The target is the glycerol operon regulatory protein from Nocardiopsaceae.

Target sequence: MAEESRPAGAQAVVRALRVLHCFRDHGPELGATDIARILDLRTSTAHRLVRTLAAEGFLEQAPGTARYRLGASVAELGQVLYRQRGLHRAEPLLASLAEVTRTSPGLAVHSGRRAVVVVGGPADPESGLGVSIPLHASAMGKVLVAWNPDFDVADLGELPALTPRTITDPRRLRAELERVRERGYALNDEEQALGKRTVAVPLADEYGQVQMALALRADTEGLPLERVPELAEIGREYALAFQRVLLRPAR

Starting minibinder sequence: MSKRERAYEIDRRQLRGVAEGLEEQKDNPEAQEKAKKVREILKKTEGNPGLSKEVADFLSDILQDFPEELYDIIMKKVFKDFVDRVYRKYGRRR

Here is the predicted structure of the unmutated complex.
Amino acid sequence: MAEESRPAGAQAVVRALRVLHCFRDHGPELGATDIARILDLRTSTAHRLVRTLAAEGFLEQAPGTARYRLGASVAELGQVLYRQRGLHRAEPLLASLAEVTRTSPGLAVHSGRRAVVVVGGPADPESGLGVSIPLHASAMGKVLVAWNPDFDVADLGELPALTPRTITDPRRLRAELERVRERGYALNDEEQALGKRTVAVPLADEYGQVQMALALRADTEGLPLERVPELAEIGREYALAFQRVLLRPAR
Amino acid sequence: MSKRERAYEIDRRQLRGVAEGLEEQKDNPEAQEKAKKVREILKKTEGNPGLSKEVADFLSDILQDFPEELYDIIMKKVFKDFVDRVYRKYGRRR
Repeated sequence: MAEESRPAGAQAVVRALRVLHCFRDHGPELGATDIARILDLRTSTAHRLVRTLAAEGFLEQAPGTARYRLGASVAELGQVLYRQRGLHRAEPLLASLAEVTRTSPGLAVHSGRRAVVVVGGPADPESGLGVSIPLHASAMGKVLVAWNPDFDVADLGELPALTPRTITDPRRLRAELERVRERGYALNDEEQALGKRTVAVPLADEYGQVQMALALRADTEGLPLERVPELAEIGREYALAFQRVLLRPAR
Repeated sequence: MSKRERAYEIDRRQLRGVAEGLEEQKDNPEAQEKAKKVREILKKTEGNPGLSKEVADFLSDILQDFPEELYDIIMKKVFKDFVDRVYRKYGRRR
């Protein structure tokens, strides 16, 4: 009986948003049949959602095909957010930090179960602006959750292995977060991608709540382990400057 | 020196940088007016680390309230000593 179905309005909104996320994880181009498979939806439902999102500019149909890609409305909202949060104010300091450290620094925020780079980062499609990374596999993710009293590792569910070095055991992740709190920074030593290393430090607001993470990423050759404590210290000094221009420092 | 006192000193130095940067914009009456307000705060808080929070709050407000055309110039002044110090301390030695 269809009587037990959920309210169509709320379910449709959630599904539409999940369709957009498919293009993050499985794109850049997808057809309605692909989306139906990924989200476990009826094909008719996926077609309706895709058509609606395209009509609103969030998707666009590739000419002459039944495939879609993200539309211009996504970019427009991204620019609005960037300006409203003053993220452009971080750019000169990020450039200075890159020059001093010879790393690819970026800023990230916590979003759901992921860390999202909102300013800077390398041009690498795996690590740069807009990239969304699992919290457990990134230095920035570890920073964003280590000081969050409401965060429970169990809420992440499975911890997929991105490399042989990824922490996949919840008990080991809890221990790692304790070490992050104790030393004041997080290290990602090839846990997200082999050959890459990242040091991250927290940015806190006036209430002491960590709102952003500053990450310094490089190849392992450019970021040898003995350099990690120095980079963490440089990162903490820059974090104070970033807090000044983006957040209110705790005083 | 306490953490509060050190923060107060650093923040006041940055406020002086803001004032200097704004004052250099001689053909900009709005910049000159803002500079006067910054100088007033510097005078009011002089020699009083107990006003550290007031200094920090004002610095944060003024750093987030610039005309875009002045932003690069002011940021360069405000963070010049910081960047120079970081570079001297951590700038690459071989």

Every structure and binding outcome here is a computed prediction, and none has been measured.

## Trial 1: L59W

L59, on the binder's third helix, rests against the target's R244. What L59W produces is weaker predicted binding, so the starting design remains the incumbent. The variant cannot be placed reliably on the target. The indole is probably too bulky for the space that leucine fills beside the arginine.

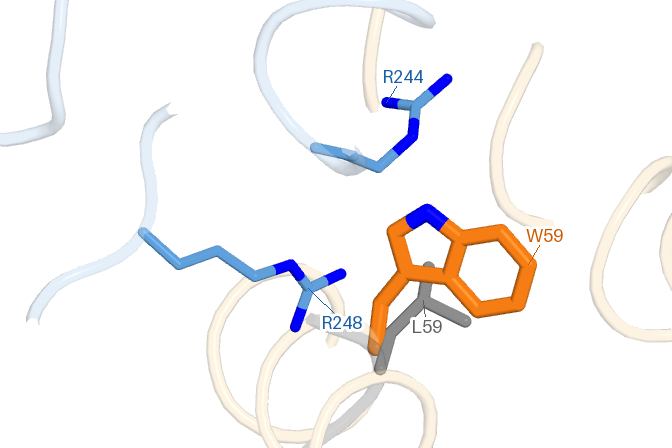
L59W beside target R244 and R248, with the old side chain in gray, the new one in orange and target residues in blue. In every panel, a dashed line is a polar contact in that particular model; the text goes by what most predictions agree on, which may be fewer bonds.

## Trial 2: A7Y

A7, on the binder's first helix, has no consistent contact with the target. With A7Y, predicted binding weakens, and the swap is dropped. No dependable binding mode emerges. There is no alanine contact whose loss would explain this, though a large ring might keep the helix from approaching the target.

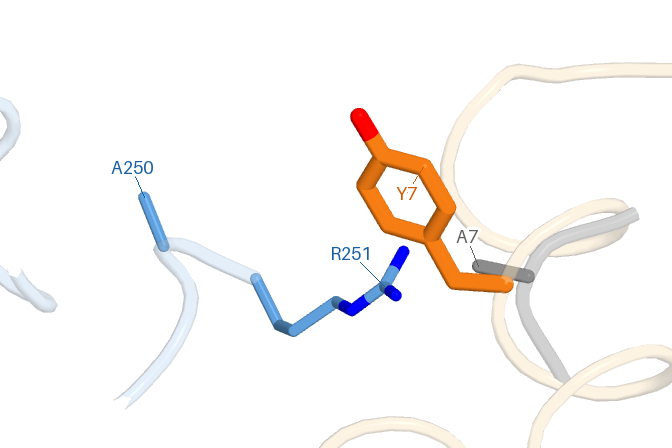
A7Y, overlaid on the earlier design's pose, with target A250 and R251.

## Trial 3: D57N+V86Y

On the binder's third helix, D57 lies against target R248, making a salt bridge and a backbone hydrogen bond. On the fourth, V86 touches target Y238. With D57N+V86Y, the modelled complex seems more tightly bound, and this variant becomes the incumbent.

N57 gives up R248 and only grazes target P249, A250 and R251. Y86 now lies against target V100 and I234 and hydrogen-bonds to E230. Binder A7 and I10 settle onto target L240, with I10 also reaching E237, while binder Q64 loses its packing against target V245 and binder Y90 its hydrogen bond to E237. Tyrosine plausibly suits a hydrophobic patch with an acidic rim, but the swaps arrive together, so neither can take the credit alone.

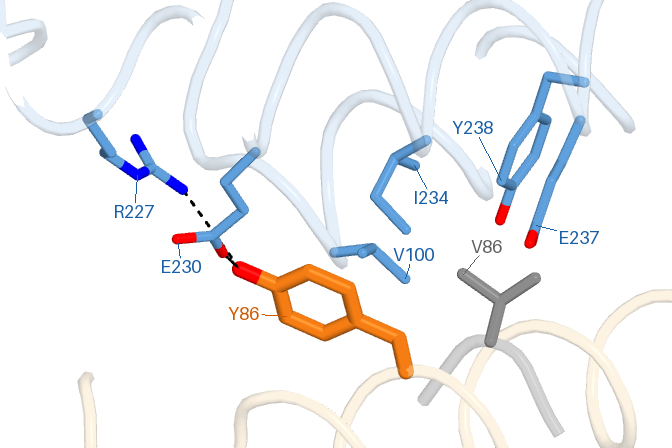
V86Y among target V100, R227, E230, I234, E237 and Y238.

## Trial 4: R6K+K89H

R6, on the binder's first helix, forms salt bridges with target E233 and E237, close to the like-charged R236. K89, on the fourth helix, also pairs with E233. Upon R6K+K89H, the complex is predicted to form far less readily, and the incumbent stays.

The variant finds no convincing position on the target. Lysine lacks arginine's broad, forked head group, and histidine is shorter than lysine and mostly neutral, so either swap could loosen the hold on this acidic patch.

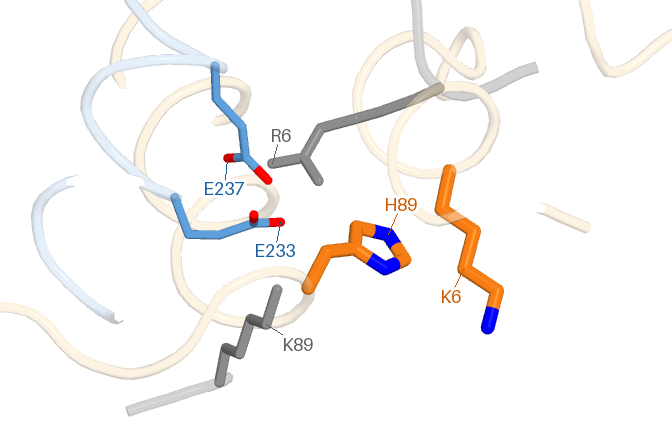
R6K+K89H, overlaid on the earlier design's pose, with target E233 and E237.

## Trial 5: F82K

F82, on the binder's fourth helix, sits against target Y238 and A241. What F82K produces is much weaker predicted binding, so phenylalanine is kept. The docking becomes uncertain, most likely because the swap removes an aromatic surface and puts a charge where it would have to shed its water.

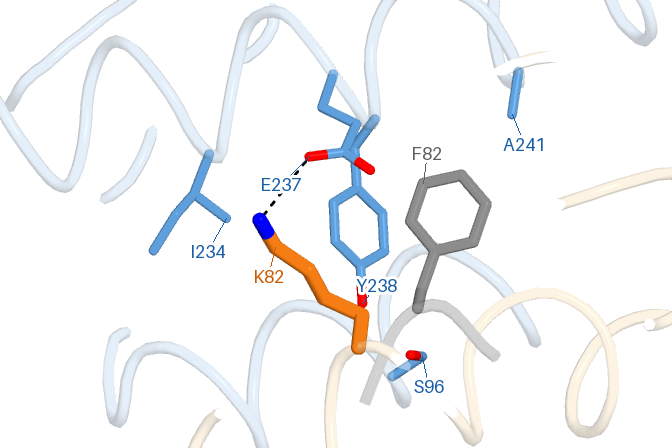
F82K with target S96, I234, E237, Y238 and A241.

## Trial 6: A7E

In the incumbent, binder A7 touches target L240. With A7E, predicted binding holds about steady, and the swap is not carried forward.

E7 keeps the L240 contact and adds a salt bridge to target R244. Binder Q64 picks up target V245 and binder F66 makes a backbone hydrogen bond to target R89, while binder Y90 leaves target I234. An exposed ion pair may barely repay its desolvation. Flexible glutamate seems easier to accommodate than tyrosine, although the two are tried in different backgrounds.

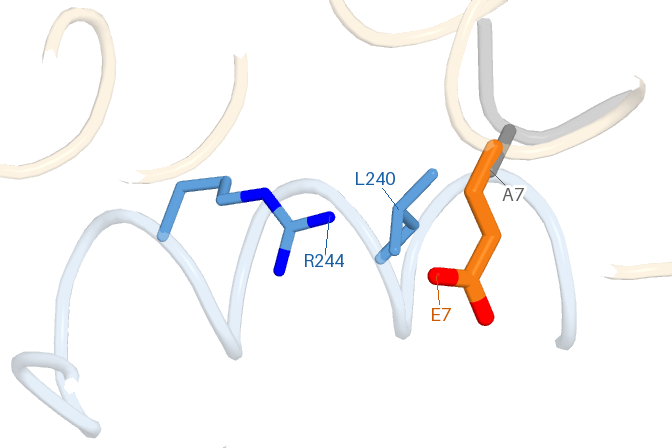
A7E beside target L240 and R244.

## Trial 7: Q64M

Q64, on the binder's third helix, hydrogen-bonds to target R248. With Q64M, the modelled complex seems about as tightly bound, and the incumbent is unchanged. M64 lies along target R89 and R248, while binder S60 loses touch with target P249. Exchanging a hydrogen bond for nonpolar contact with arginine stems appears to be a roughly even trade.

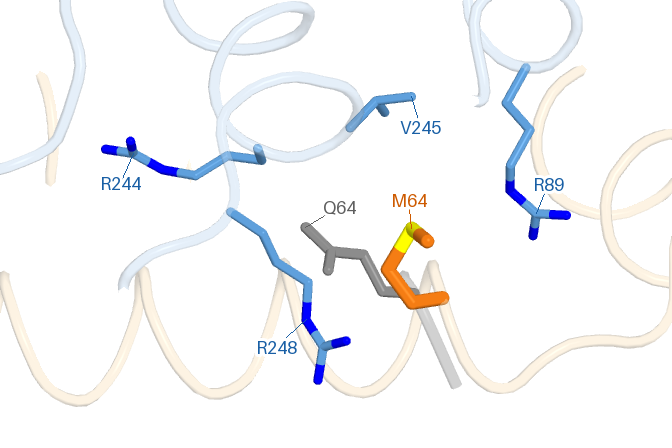
Q64M with target R89, R244, V245 and R248.

## Trial 8: E68D

E68, on the binder's fourth helix, hydrogen-bonds to target H88. Upon E68D, the complex is predicted to form more readily, and the swap joins the incumbent.

D68 keeps that bond and adds salt bridges to target R83 and R89. Binder F66 gains a backbone hydrogen bond to R89, and binder Y71 reaches target V245. Binder D61 loses its salt bridge to target R248, and binder Y90 its contact with target I234. Since the charge is unchanged, the gain is probably geometric, with the shorter side chain holding its carboxylate in a better place among the basic residues.

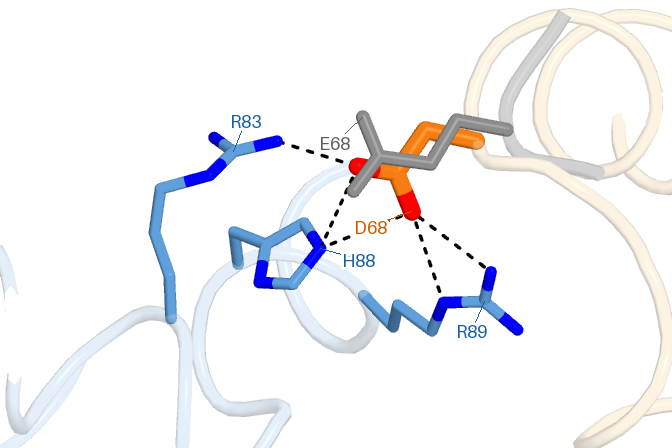
E68D with target R83, H88 and R89.

## Trial 9: Y71I+Y90F

Both tyrosines are on the binder's fourth helix. Y71 leans on target R89 and V245 and hydrogen-bonds to the R89 backbone, while Y90 rests on target E230. What Y71I+Y90F produces is far weaker predicted binding, and both tyrosines stay.

No trustworthy arrangement of the complex results. Position 71 loses both ring and hydroxyl, which makes it the likelier cause, but a cost from removing the Y90 hydroxyl cannot be excluded.

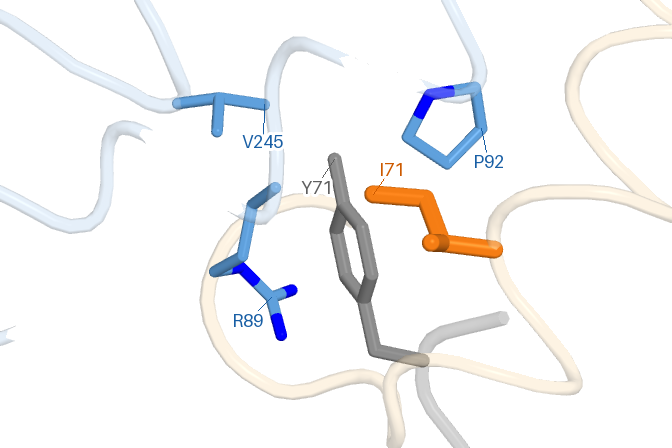
Y71I with target R89, P92 and V245.

## Trial 10: A56K+L59F

A56 and L59, a turn apart on the binder's third helix, both touch target R244. With A56K+L59F, predicted binding weakens sharply, and the pair is dropped.

K56 and F59 still touch R244. Binder F79 shifts from target P92 to Y238 and A241, binder Y87 gains target V100, and binder Q14 loses A241. These contacts do not readily explain so large a loss. Lysine may repel the arginine, or the added bulk may displace the helices.

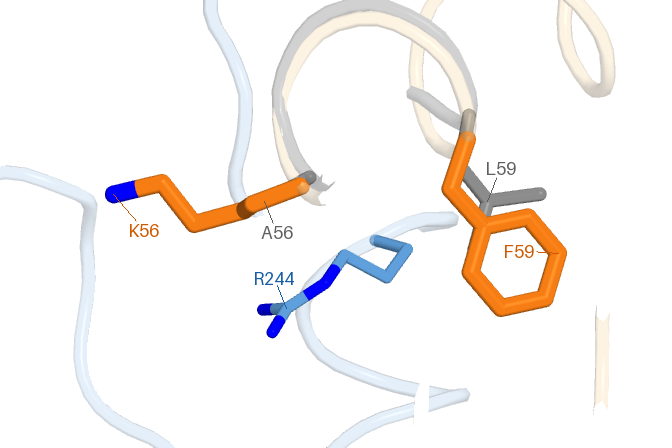
A56K+L59F beside target R244.

## Trial 11: L59R

Binder L59 still lies against target R244. With L59R, the modelled complex seems far more loosely bound, so leucine stays. The variant has no well-defined seat on the target. Charge repulsion may contribute, but tryptophan, phenylalanine and arginine are all larger than leucine, so limited room is the simplest shared explanation.

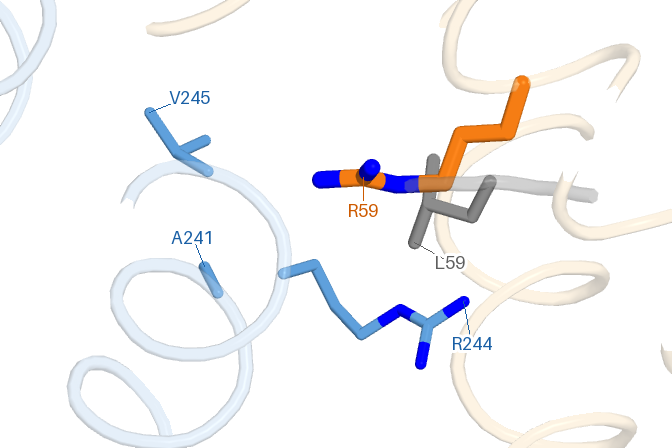
L59R with target A241, R244 and V245.

## Trial 12: S60V

S60, on the binder's third helix, touches target R244 and R248 and hydrogen-bonds to the R244 backbone. Upon S60V, the complex is predicted to form about as readily, and serine is retained.

V60 touches both arginines but lacks the hydrogen bond. Binder Q64, M75 and Y90 gain contact with target R248, P92 and I234, respectively, while binder A7, A56 and Y71 lose target L240, R244 and V245. The gains and losses seem to cancel.

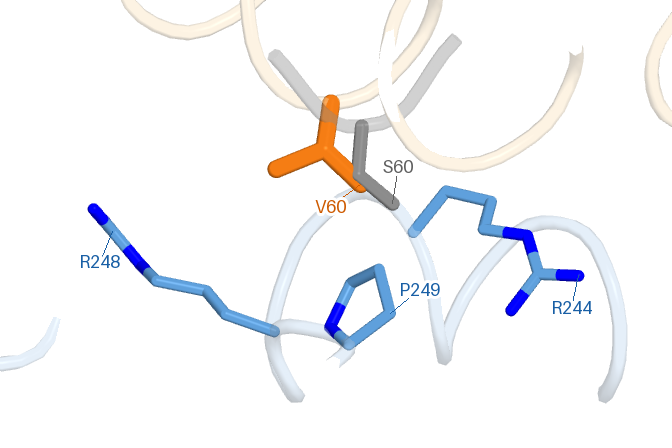
S60V with target R244, R248 and P249.

## Trial 13: Q64R+Y86L

Binder Q64 now only brushes target R89, R244 and R248. Binder Y86 lies against target V100, E230 and I234 and hydrogen-bonds to R227 and E230. What Q64R+Y86L produces is much weaker predicted binding, and the incumbent stands.

The placement is too uncertain to read contacts from. Leucine cannot make the tyrosine's hydrogen bonds, and R64 would bring positive charge among the target's arginines, so either swap or both could be responsible.

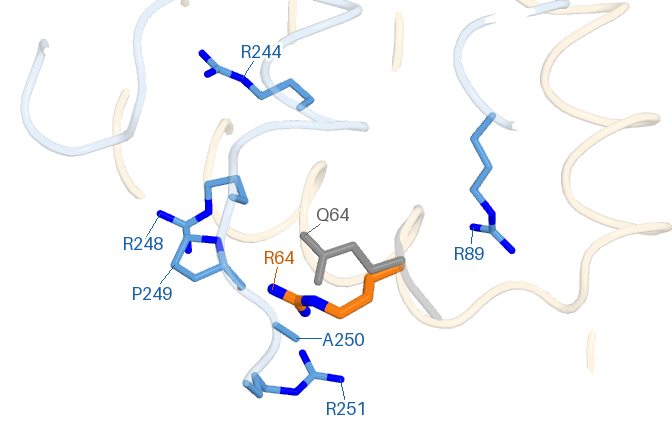
Q64R, overlaid on the earlier design's pose, with target R89, R244 and R248 through R251.

## Trial 14: Q14M

Q14, on the binder's first helix, touches target A241. With Q14M, predicted binding improves, and the variant becomes the incumbent. M14 keeps the A241 contact, and binder L63 comes to rest against target R244. Methionine has a similar reach to glutamine without the polar amide, which probably makes it a better neighbor for alanine's methyl group.

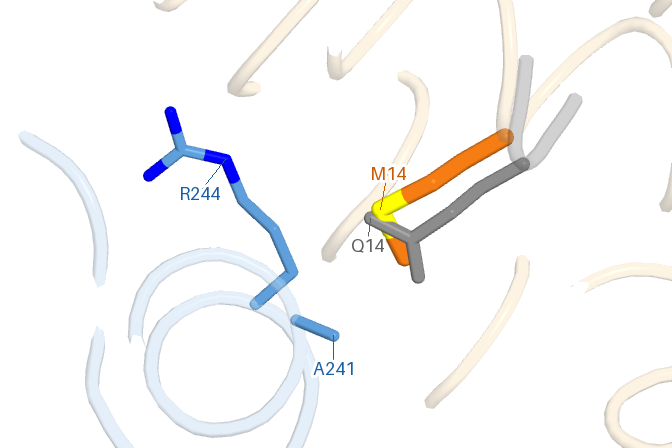
Q14M beside target A241 and R244.

## The best design

The best design of the series carries Q14M+D57N+E68D+V86Y. It is predicted to bind far better than the start, and its interface is modelled with confidence.

Final sequence: MSKRERAYEIDRRMLRGVAEGLEEQKDNPEAQEKAKKVREILKKTEGNPGLSKEVANFLSDILQDFPDELYDIIMKKVFKDFVDRYYRKYGRRR

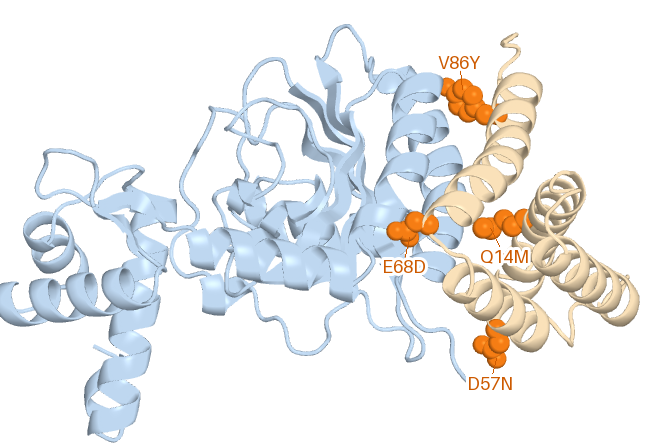
The whole final complex, with the target in pale blue, the binder in pale orange and the side chains that differ from the start as orange spheres.

## What this target wants

The predictions favor a nonpolar center flanked by complementary charges. In the center, the binder does best with an aromatic F82 against target Y238 and A241, a nonpolar M14 on A241, and a leucine at 59 against target R244. Binder A7 and I10 cover target L240, and M75 and F79 extend the hydrophobic face, though positions 10, 75 and 79 are never varied.

On one flank, target H88 and R89 favor a short acid at binder position 68, with Y71 alongside. On the other, target E233 and E237 favor long basic side chains, here binder R6 and K89. Nearby, binder Y86 offers a ring to target V100 and I234 and a hydroxyl to R227 and E230, with binder Y90 also resting on E230. The evidence for positions 6, 71, 86, 89 and 90 comes only from paired swaps.

The predictions tolerate binder E7, V60 and M64 without rewarding them, so an added contact need not mean a gain. They argue against a bulky ring at 7, anything larger than leucine at 59 and a lysine at 82. More tentatively, they disfavor trimming the interface tyrosines or adding positive charge near target R89, R244 and R248.